A tyrosine on one of the target's helices marks this binding site, which also offers a histidine, an asparagine, glutamates and patches of nonpolar surface. The target is a globin domain-containing protein from Alphaproteobacteria, and the binder is a helical, 88-residue minibinder.

Target sequence: MTHLAAFNASLEAVAERCDDVVPPVYAALFQRFPEFEPLFVLDTDLGARGHMLNEALTMAEGLLKDDPVAVSFVSAERMNHEGYGIGDDVFEGFYQVMADVFEILAADAWSPAMSAAWAEVSRAASNAKL

Starting binder sequence: SELREKIKEDIEEAFKKLEEEIKDNEELMKLFEELKKKYEEAIKKKFTLEEYKKMEEIIYKMVENVDSEEAKVILLRILNFLFMLLIQ

Folding the sequences together gives this model.
């Protein structure tokens, strides 16, 4: 099973078991990185959070497909983060938080192939540079 | 706020760099002028997710049509700056 196929299977497994992944993902993110929660105080309907999560999932799929737009997207974010003093480990940590939450939500449907696919997403995101 | 003003300055500097990359392409310049118009309208008040998404759509159309990797990265940096402005 390819990383892309296992990644997509992980999303299907989570979707079958959870109607809305935004709250549990961002609760885990803010627990791991509490300094980010104040950045979202005005996002009271969770719309920006939801959009960010959907964009992150789209770029993860793109990285696994070797889509050059996904590489350019991640590279642009890393450049902006450097200009504002945000470390590279925070960006990789976001995908790691998502994988940890999705594993919990998918429960018995989660497989080692899914863990490997999400590890490859984190590796590809960490290495996306121009 | 001071952070919002810095982000606006970074966006506007990126606009200048982008224009230098695409100035000879009439189709891209038309999209760029539309993007700038929407940006200028959006920053007059509280920036909304709907306004962000309209600019995002224009940016991805430009990304699909530029040949330069430098221009693609500039466009995607602008998109990320716009998201930063949205949540501030």
């Amino acid at each position: 099973m390819t990383h892309l196929a296992a990644f997509n299977a992980s999303l299907e497994a989570v979707a079958e078991r959870c109607d809305d992944v935004v709250p549990p993902v961002y609760a885990a993110l803010f627990q791991r990185f509490p300094e980010f929660e104040p950045l979202f105080v005005l996002d009271t309907d969770l719309g920006a959070r939801g959009h960010m999560l959907n964009e992150a999932l789209t770029m993860a799929e793109g990285l696994l497909k070797d889509d050059p737009v996904a590489v350019s997207f991640v590279s642009a974010e890393r450049m902006n983060h450097e200009g504002y003093g945000i470390g590279d480990d925070v960006f990789e940590g976001f995908y790691q938080v998502m994988a940890d939450v999705f594993e919990i939500l998918a429960a018995d449907a989660w497989s080692p192939a899914m863990s490997a696919a999400w590890a490859e997403v984190s590796r590809a995101a960490s290495n996306a540079k121009l | 706020s001071e952070l919002r003003e810095k982000i606006k300055e970074d966006i506007e500097e990126a606009f200048k760099k982008l224009e230098e990359e695409i100035k000879d392409n009439e189709e891209l310049m038309k999209l760029f002028e539309e993007l700038k118009k929407k940006y200028e309208e959006a920053i007059k008040k509280k920036f909304t997710l709907e306004e962000y998404k309209k600019m995002e759509e224009i940016i991805y159309k430009m990304v699909e049509n530029v040949d330069s990797e430098e221009a693609k990265v500039i466009l995607l940096r602008i998109l990320n700056f716009l998201f930063m402005l949205l949540i501030q």

All structures and binding outcomes here are computed, so experiments might show something different. Each round makes replacements in the working design, the best binder so far. Residues belong to the binder unless marked as the target's.

## Round 1

Would tyrosine 52 to alanine with leucine 76 to valine be worth keeping?

Prediction: No, modelled binding declines sharply. Tyr52 lies against target His51, and Leu76 against target Ser72 and Phe73, but the variant cannot be placed reliably. Either smaller side chain could leave a gap.

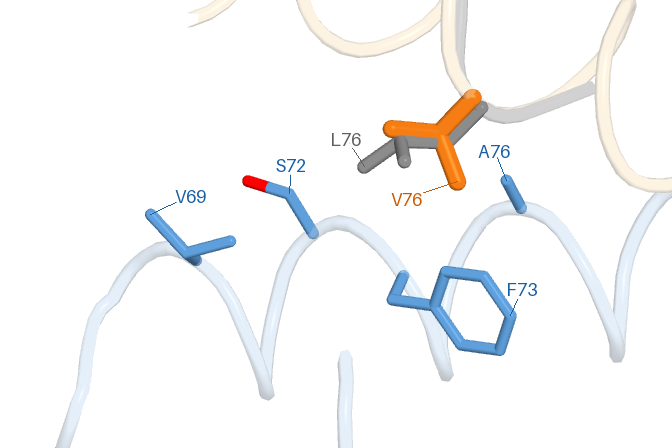
Leucine 76 to valine near target Ser72 and Phe73, with the old side chain gray, the new one orange and target residues blue. The close-ups each come from a single predicted structure, whose polar contacts are dashed; only those that persist from model to model count as bonds in the text.

## Round 2

How would you characterise binding after leucine 3 to isoleucine, valine 63 to threonine and phenylalanine 81 to methionine?

Prediction: Greatly impaired, with no dependable modelled complex. Beforehand, Leu3 touches target Tyr84, Val63 meets target Val69, and Phe81 covers target Asn80 and Tyr84. The effects cannot be separated.

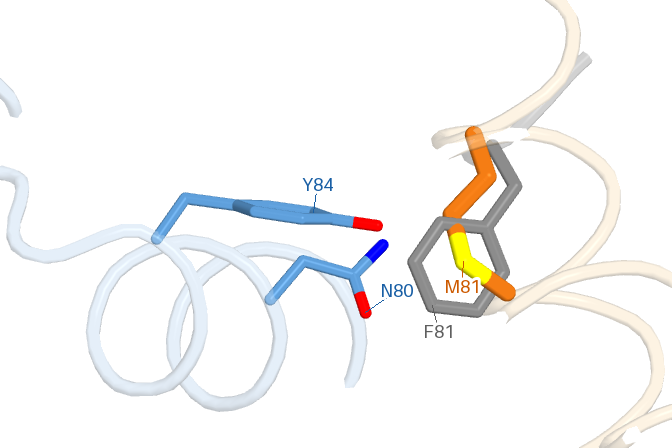
Phenylalanine 81 to methionine beside target Asn80 and Tyr84.

## Round 3

What verdict would you give leucine 49 to glutamine?

Prediction: Very unfavourable; expected binding drops steeply. Leu49 rests on target Gly47 and His51, and with glutamine the binder's placement becomes uncertain. A polar amide probably suits this patch poorly.

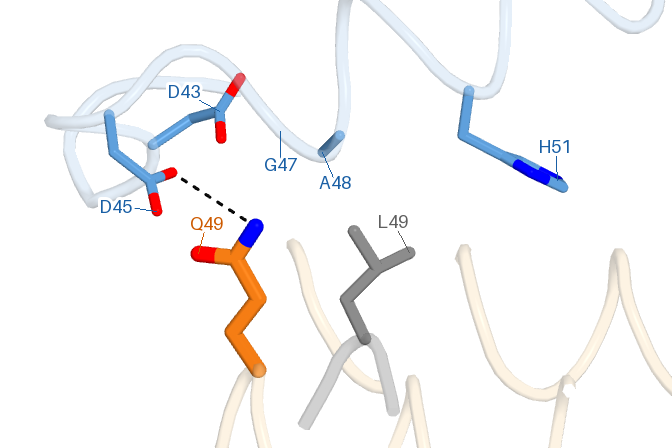
Leucine 49 to glutamine near target Gly47, Ala48 and His51.

## Round 4

With lysine 53 to methionine, tyrosine 60 to lysine and serine 68 to valine, does the binder become less sticky?

Prediction: Yes, it is computed to be less sticky. Lys60 forms a salt bridge with target Glu55 in place of a hydrogen bond. Position 53 still touches target His51, and loop position 68 still has no lasting partner. Phe83 loses target Ala48, but the contacts do not clearly explain the decline.

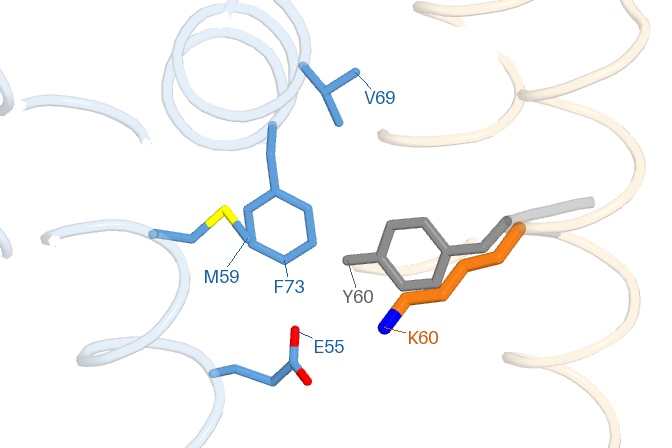
Tyrosine 60 to lysine near target Glu55 and Met59.

## Round 5

Would lysine 72 to methionine be worth keeping?

Prediction: Yes, modelled binding improves greatly, and this becomes the working design. Lys72, in helix 4, has no stable partner, whereas Met72 settles against target Val69 and Ser72. An uncharged chain is probably easier to bury there. Elsewhere, Ile7 gains a backbone hydrogen bond with target Tyr84, and Ile87 reaches target Leu39.

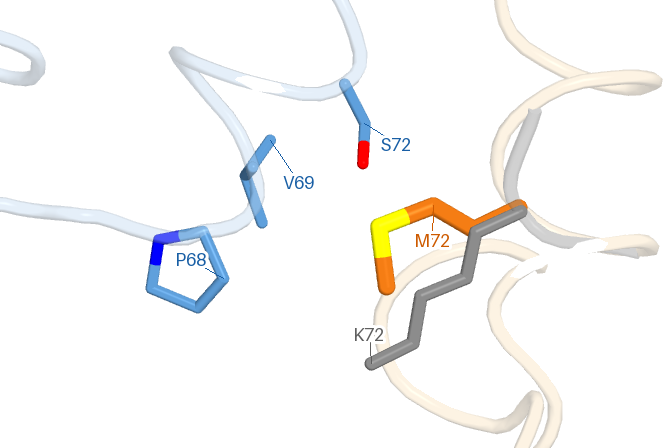
Lysine 72 to methionine beside target Pro68, Val69 and Ser72.

## Round 6

How would you characterise binding after leucine 49 to phenylalanine, arginine 77 to leucine and glutamine 88 to aspartate?

Prediction: Severely impaired, with no trustworthy modelled arrangement. Arg77 lies along target Ala76, Met79 and Asn80 and hydrogen-bonds to that asparagine, which leucine's side chain cannot do. Extra bulk near target Gly47 may also matter, as may a charge where Gln88 grazes target Leu39 and Leu42.

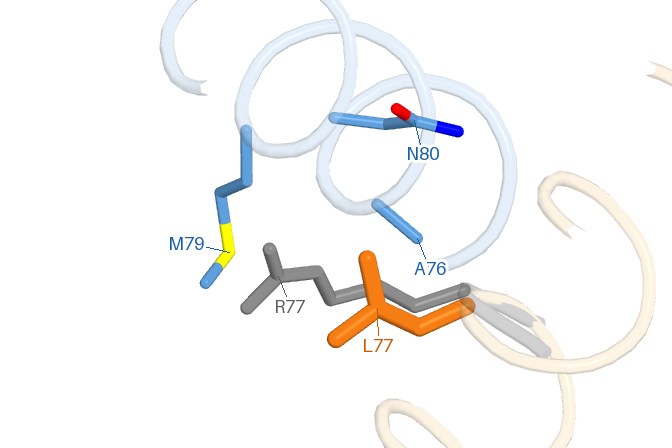
Arginine 77 to leucine beside target Ala76, Met79 and Asn80.

## Round 7

What verdict would you give leucine 76 to glutamine, arginine 77 to tyrosine and leucine 86 to alanine?

Prediction: Strongly unfavourable; expected binding falls far, and no convincing complex emerges. Leu86 only brushes target Ala48, so likelier causes are disturbing Leu76 on target Phe73 or Arg77 on target Asn80.

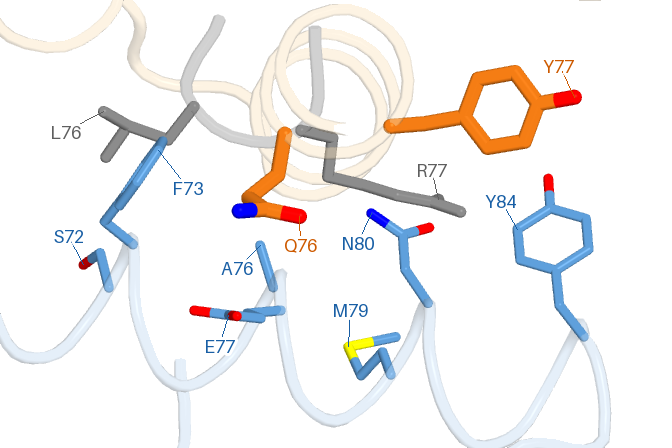
Leucine 76 to glutamine and arginine 77 to tyrosine near target Phe73, Ala76 and Asn80.

## Round 8

With glutamate 69 to aspartate, asparagine 80 to arginine and phenylalanine 81 to lysine, does the binder become less sticky?

Prediction: Yes, its modelled grip weakens. Arg80 trades contact with target Asn80 for salt bridges to target Glu55 and Glu77, and Lys81 adds hydrogen bonds to target Asn80 and Tyr84. However, Asp69 loses target Leu130, and Arg77 no longer nestles against target Asn80. Burying the new charges may cost more than their bonds repay.

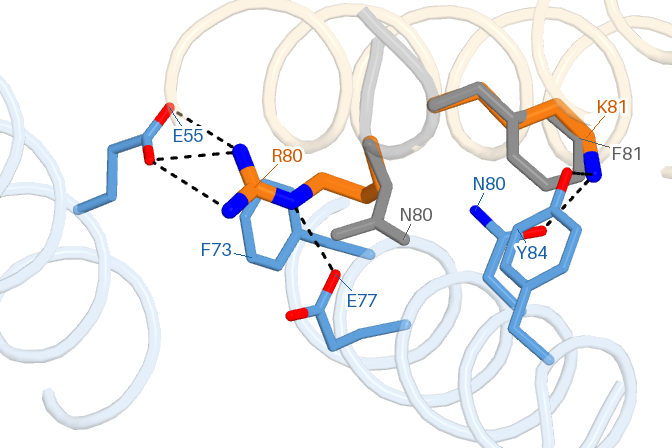
Asparagine 80 to arginine and phenylalanine 81 to lysine near target Glu55, Glu77, Asn80 and Tyr84.

## Round 9

Would lysine 6 to arginine, arginine 77 to isoleucine and phenylalanine 81 to serine be worth keeping?

Prediction: No, computed binding declines heavily. Positions 6 and 81 give up their packing against target Tyr84. Ile77 keeps target Ala76 and Met79 but holds target Asn80 only by a backbone hydrogen bond. Ser81's new bond to that asparagine apparently cannot compensate.

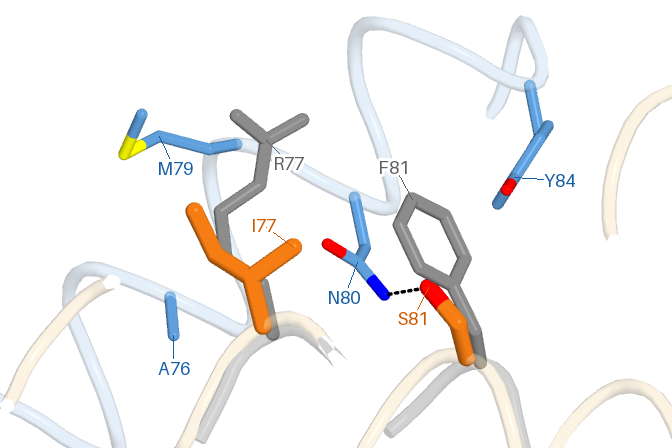
Arginine 77 to isoleucine and phenylalanine 81 to serine near target Met79, Asn80 and Tyr84.

## Round 10

How would you characterise binding after alanine 71 to isoleucine, leucine 76 to phenylalanine and asparagine 80 to glutamine?

Prediction: Improved in the model, so all three join the working design. Phe76 keeps target Ser72 and Phe73 and adds target Val69. Gln80 keeps target Glu77 but loses target Asn80, position 71 remains unengaged, and Tyr60 loses its bond to target Glu55. The larger ring may fill the surface better, though its contribution is not isolated.

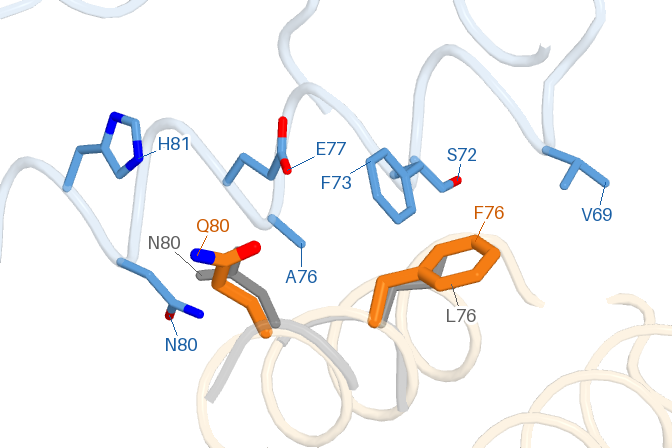
Leucine 76 to phenylalanine and asparagine 80 to glutamine near target Val69, Phe73 and Glu77.

## Round 11

What verdict would you give isoleucine 7 to alanine?

Prediction: Unfavourable; expected binding goes down. Ile7, in helix 1, presses against target Tyr84, whereas Ala7 offers only a backbone hydrogen bond. Losing nonpolar cover for the ring seems to outweigh contacts gained elsewhere.

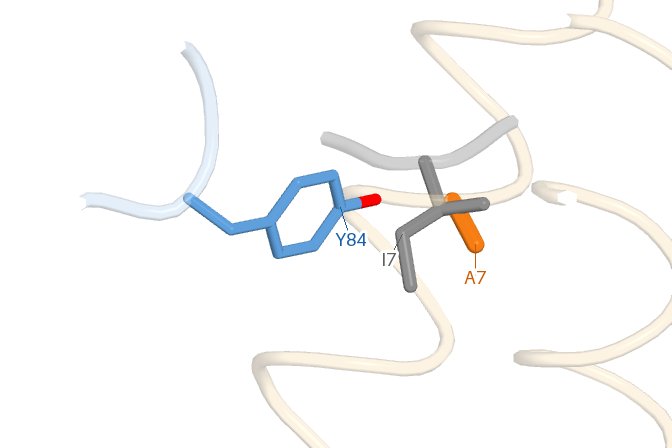
Isoleucine 7 to alanine beside target Tyr84.

## Round 12

With lysine 6 to glutamate, glutamate 69 to proline and phenylalanine 81 to alanine, does the binder become less sticky?

Prediction: Yes, it is expected to hold less well. Glu6 loses target Tyr84, Ala81 scarcely reaches it, and Pro69 gives up close contact with target Pro68 and Leu130. Looser packing in either region could be responsible.

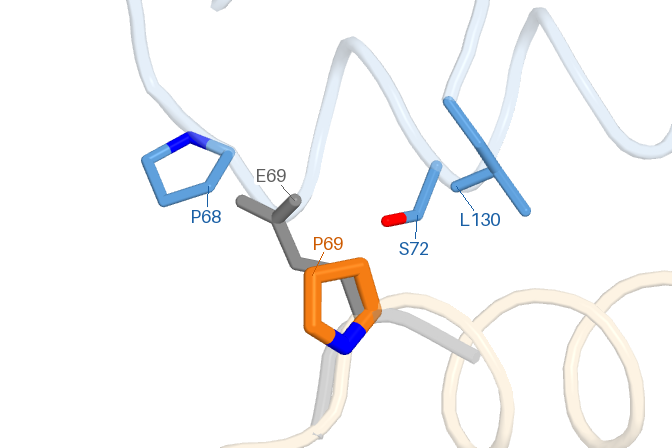
Glutamate 69 to proline near target Pro68, Ser72 and Leu130.

## Round 13

Would lysine 6 to isoleucine, methionine 72 to threonine and glutamine 80 to threonine be worth keeping?

Prediction: No, modelled binding declines. Ile6 only skims target Tyr84, and the shorter Thr72 keeps target Ser72 but loses target Val69. Thr80 adds target Phe73 and a hydrogen bond to target Asn80, seemingly too little in return.

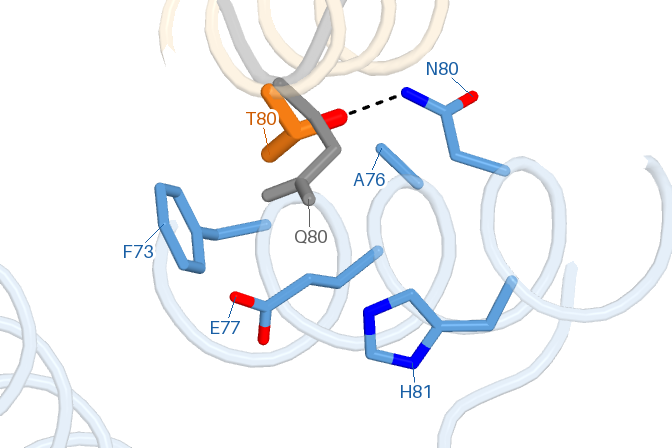
Glutamine 80 to threonine near target Phe73, Glu77 and Asn80.

## Round 14

How would you characterise binding after methionine 72 to glutamine?

Prediction: Essentially unchanged in the model, so Met72 stays. Gln72 exchanges packing against target Val69 and Ser72 for a hydrogen bond to that serine. This suggests that a long, uncharged side chain can serve here by either means.

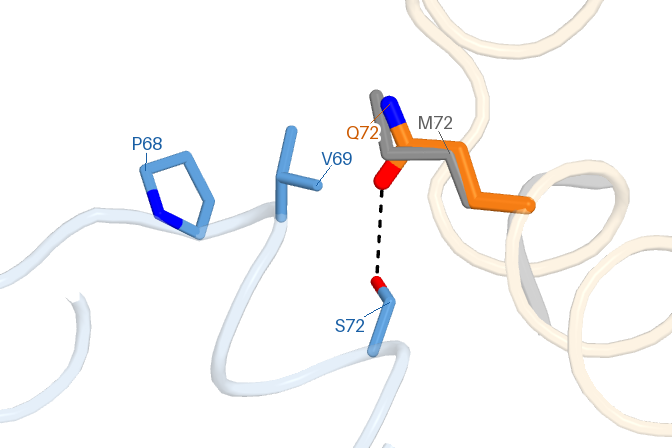
Methionine 72 to glutamine beside target Val69 and Ser72.

## Round 15

What verdict would you give arginine 77 to alanine?

Prediction: Very unfavourable; computed binding plunges. Ala77 retains the backbone hydrogen bond with target Asn80 but loses the side-chain bond and the packing along target Ala76, Met79 and Asn80. Arginine's reach and polar tip probably both matter, consistent with the rounds that put leucine, tyrosine or isoleucine here.

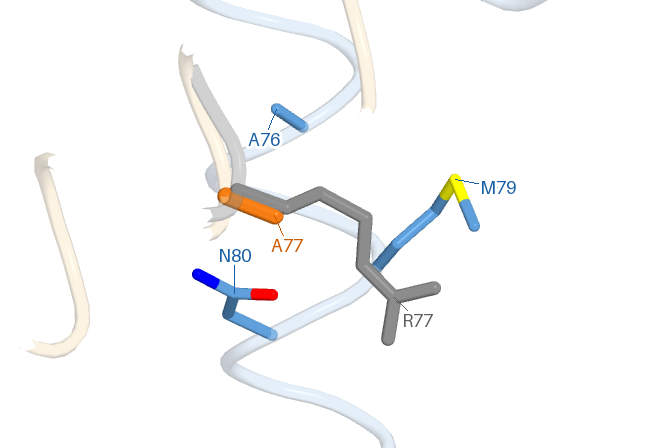
Arginine 77 to alanine beside target Ala76, Met79 and Asn80.

## Round 16

With lysine 8 to isoleucine and methionine 84 to tryptophan, does the binder become less sticky?

Prediction: No, it is modelled as stickier, and both replacements enter the working design. Met84 touches only target Tyr84, while Trp84 also spreads over target Asn80, His81 and Ile86. Position 8 has no lasting target contact either way, so the broad ring is the likelier cause, though it is not tested alone.

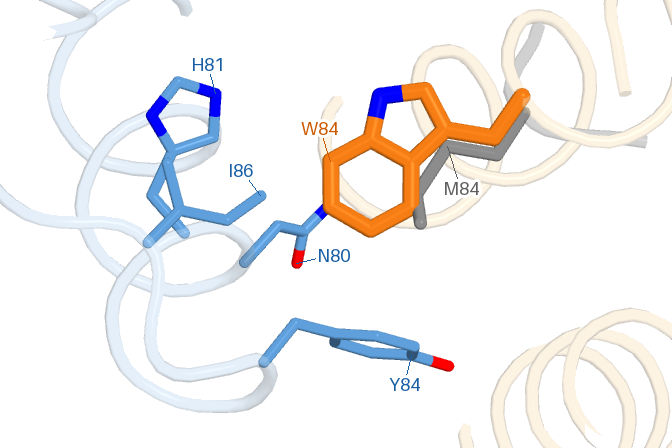
Methionine 84 to tryptophan among target Asn80, His81, Tyr84 and Ile86.

## Round 17

Would lysine 53 to glutamine, phenylalanine 83 to histidine and isoleucine 87 to valine be worth keeping?

Prediction: No, expected binding declines. Gln53 nearly loses target His51, and His83 keeps target Met52 but loses target Ala48. Val87 still meets target Phe40. Smaller side chains may cover this region less fully.

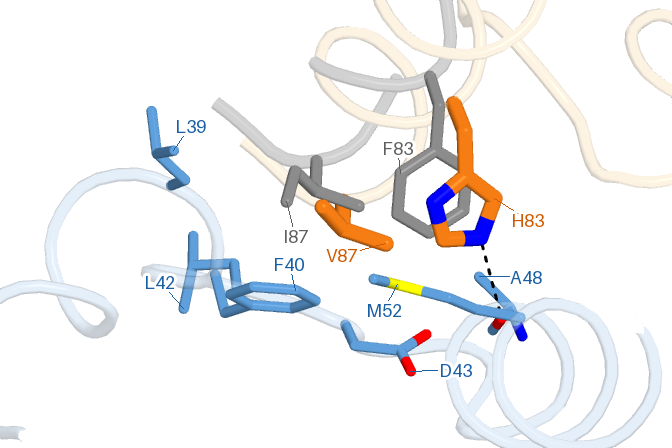
Isoleucine 87 to valine and phenylalanine 83 to histidine near target Phe40, Ala48 and Met52.

## Round 18

How would you characterise binding after tyrosine 52 to leucine?

Prediction: Impaired in the model. Tyr52, in helix 3, now only grazes target His51 and Glu55, and Leu52 makes no lasting contact. Phe83 shifts from target Ala48 to target His51 and other contacts appear, leaving the decline without a clear explanation.

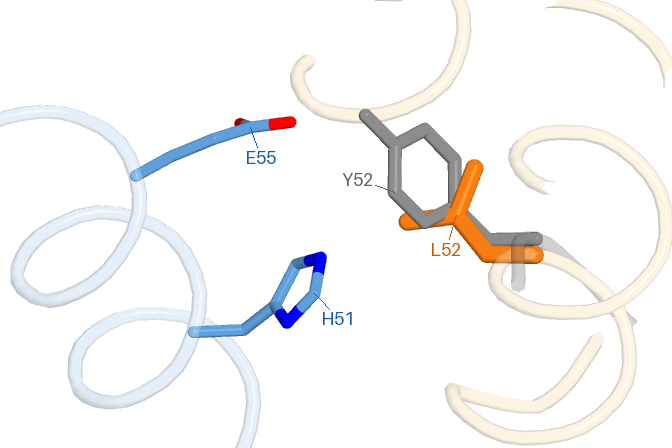
Tyrosine 52 to leucine near target His51 and Glu55.

## The resulting design

The best design combines the replacements from rounds 5, 10 and 16: Ile8, Ile71, Met72, Phe76, Gln80 and Trp84. It is predicted to bind far better than the start, with a confidently modelled interface.

Final binder sequence: SELREKIIEDIEEAFKKLEEEIKDNEELMKLFEELKKKYEEAIKKKFTLEEYKKMEEIIYKMVENVDSEEIMVILFRILQFLFWLLIQ

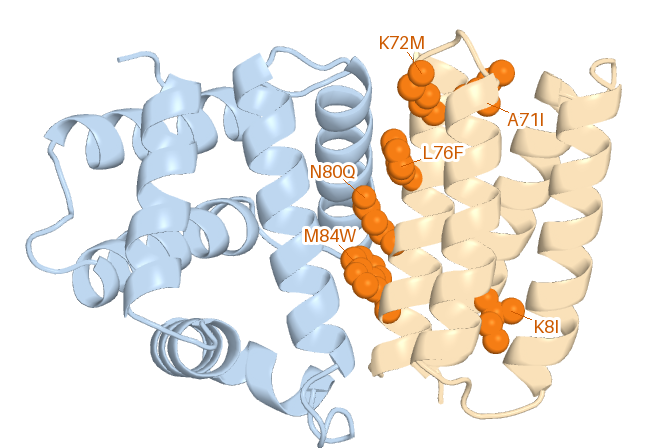
The final complex, with the target pale blue, the binder pale orange and side chains that differ from the start as orange spheres.

## What this target wants

The predictions favour an interface carried mainly by helix 4, with arginine at 77 lying along the target helix and bonding to target Asn80. They favour a long, uncharged residue at 72, either methionine or glutamine. Combined replacements also point, less certainly, to aromatic rings at 76, 81, 83 and 84, with glutamine acceptable at 80. Beyond that helix, they favour nonpolar Ile7 against target Tyr84, Leu49 against target Gly47, and tyrosine at 52.

The predictions argue against replacing Arg77, putting lysine at 72 or glutamine at 49, and trimming the side chains around target Tyr84. Variants with new salt bridges to the target's glutamates show no net gain, so the computed preference is for broad, close packing that preserves Arg77's hydrogen bonds.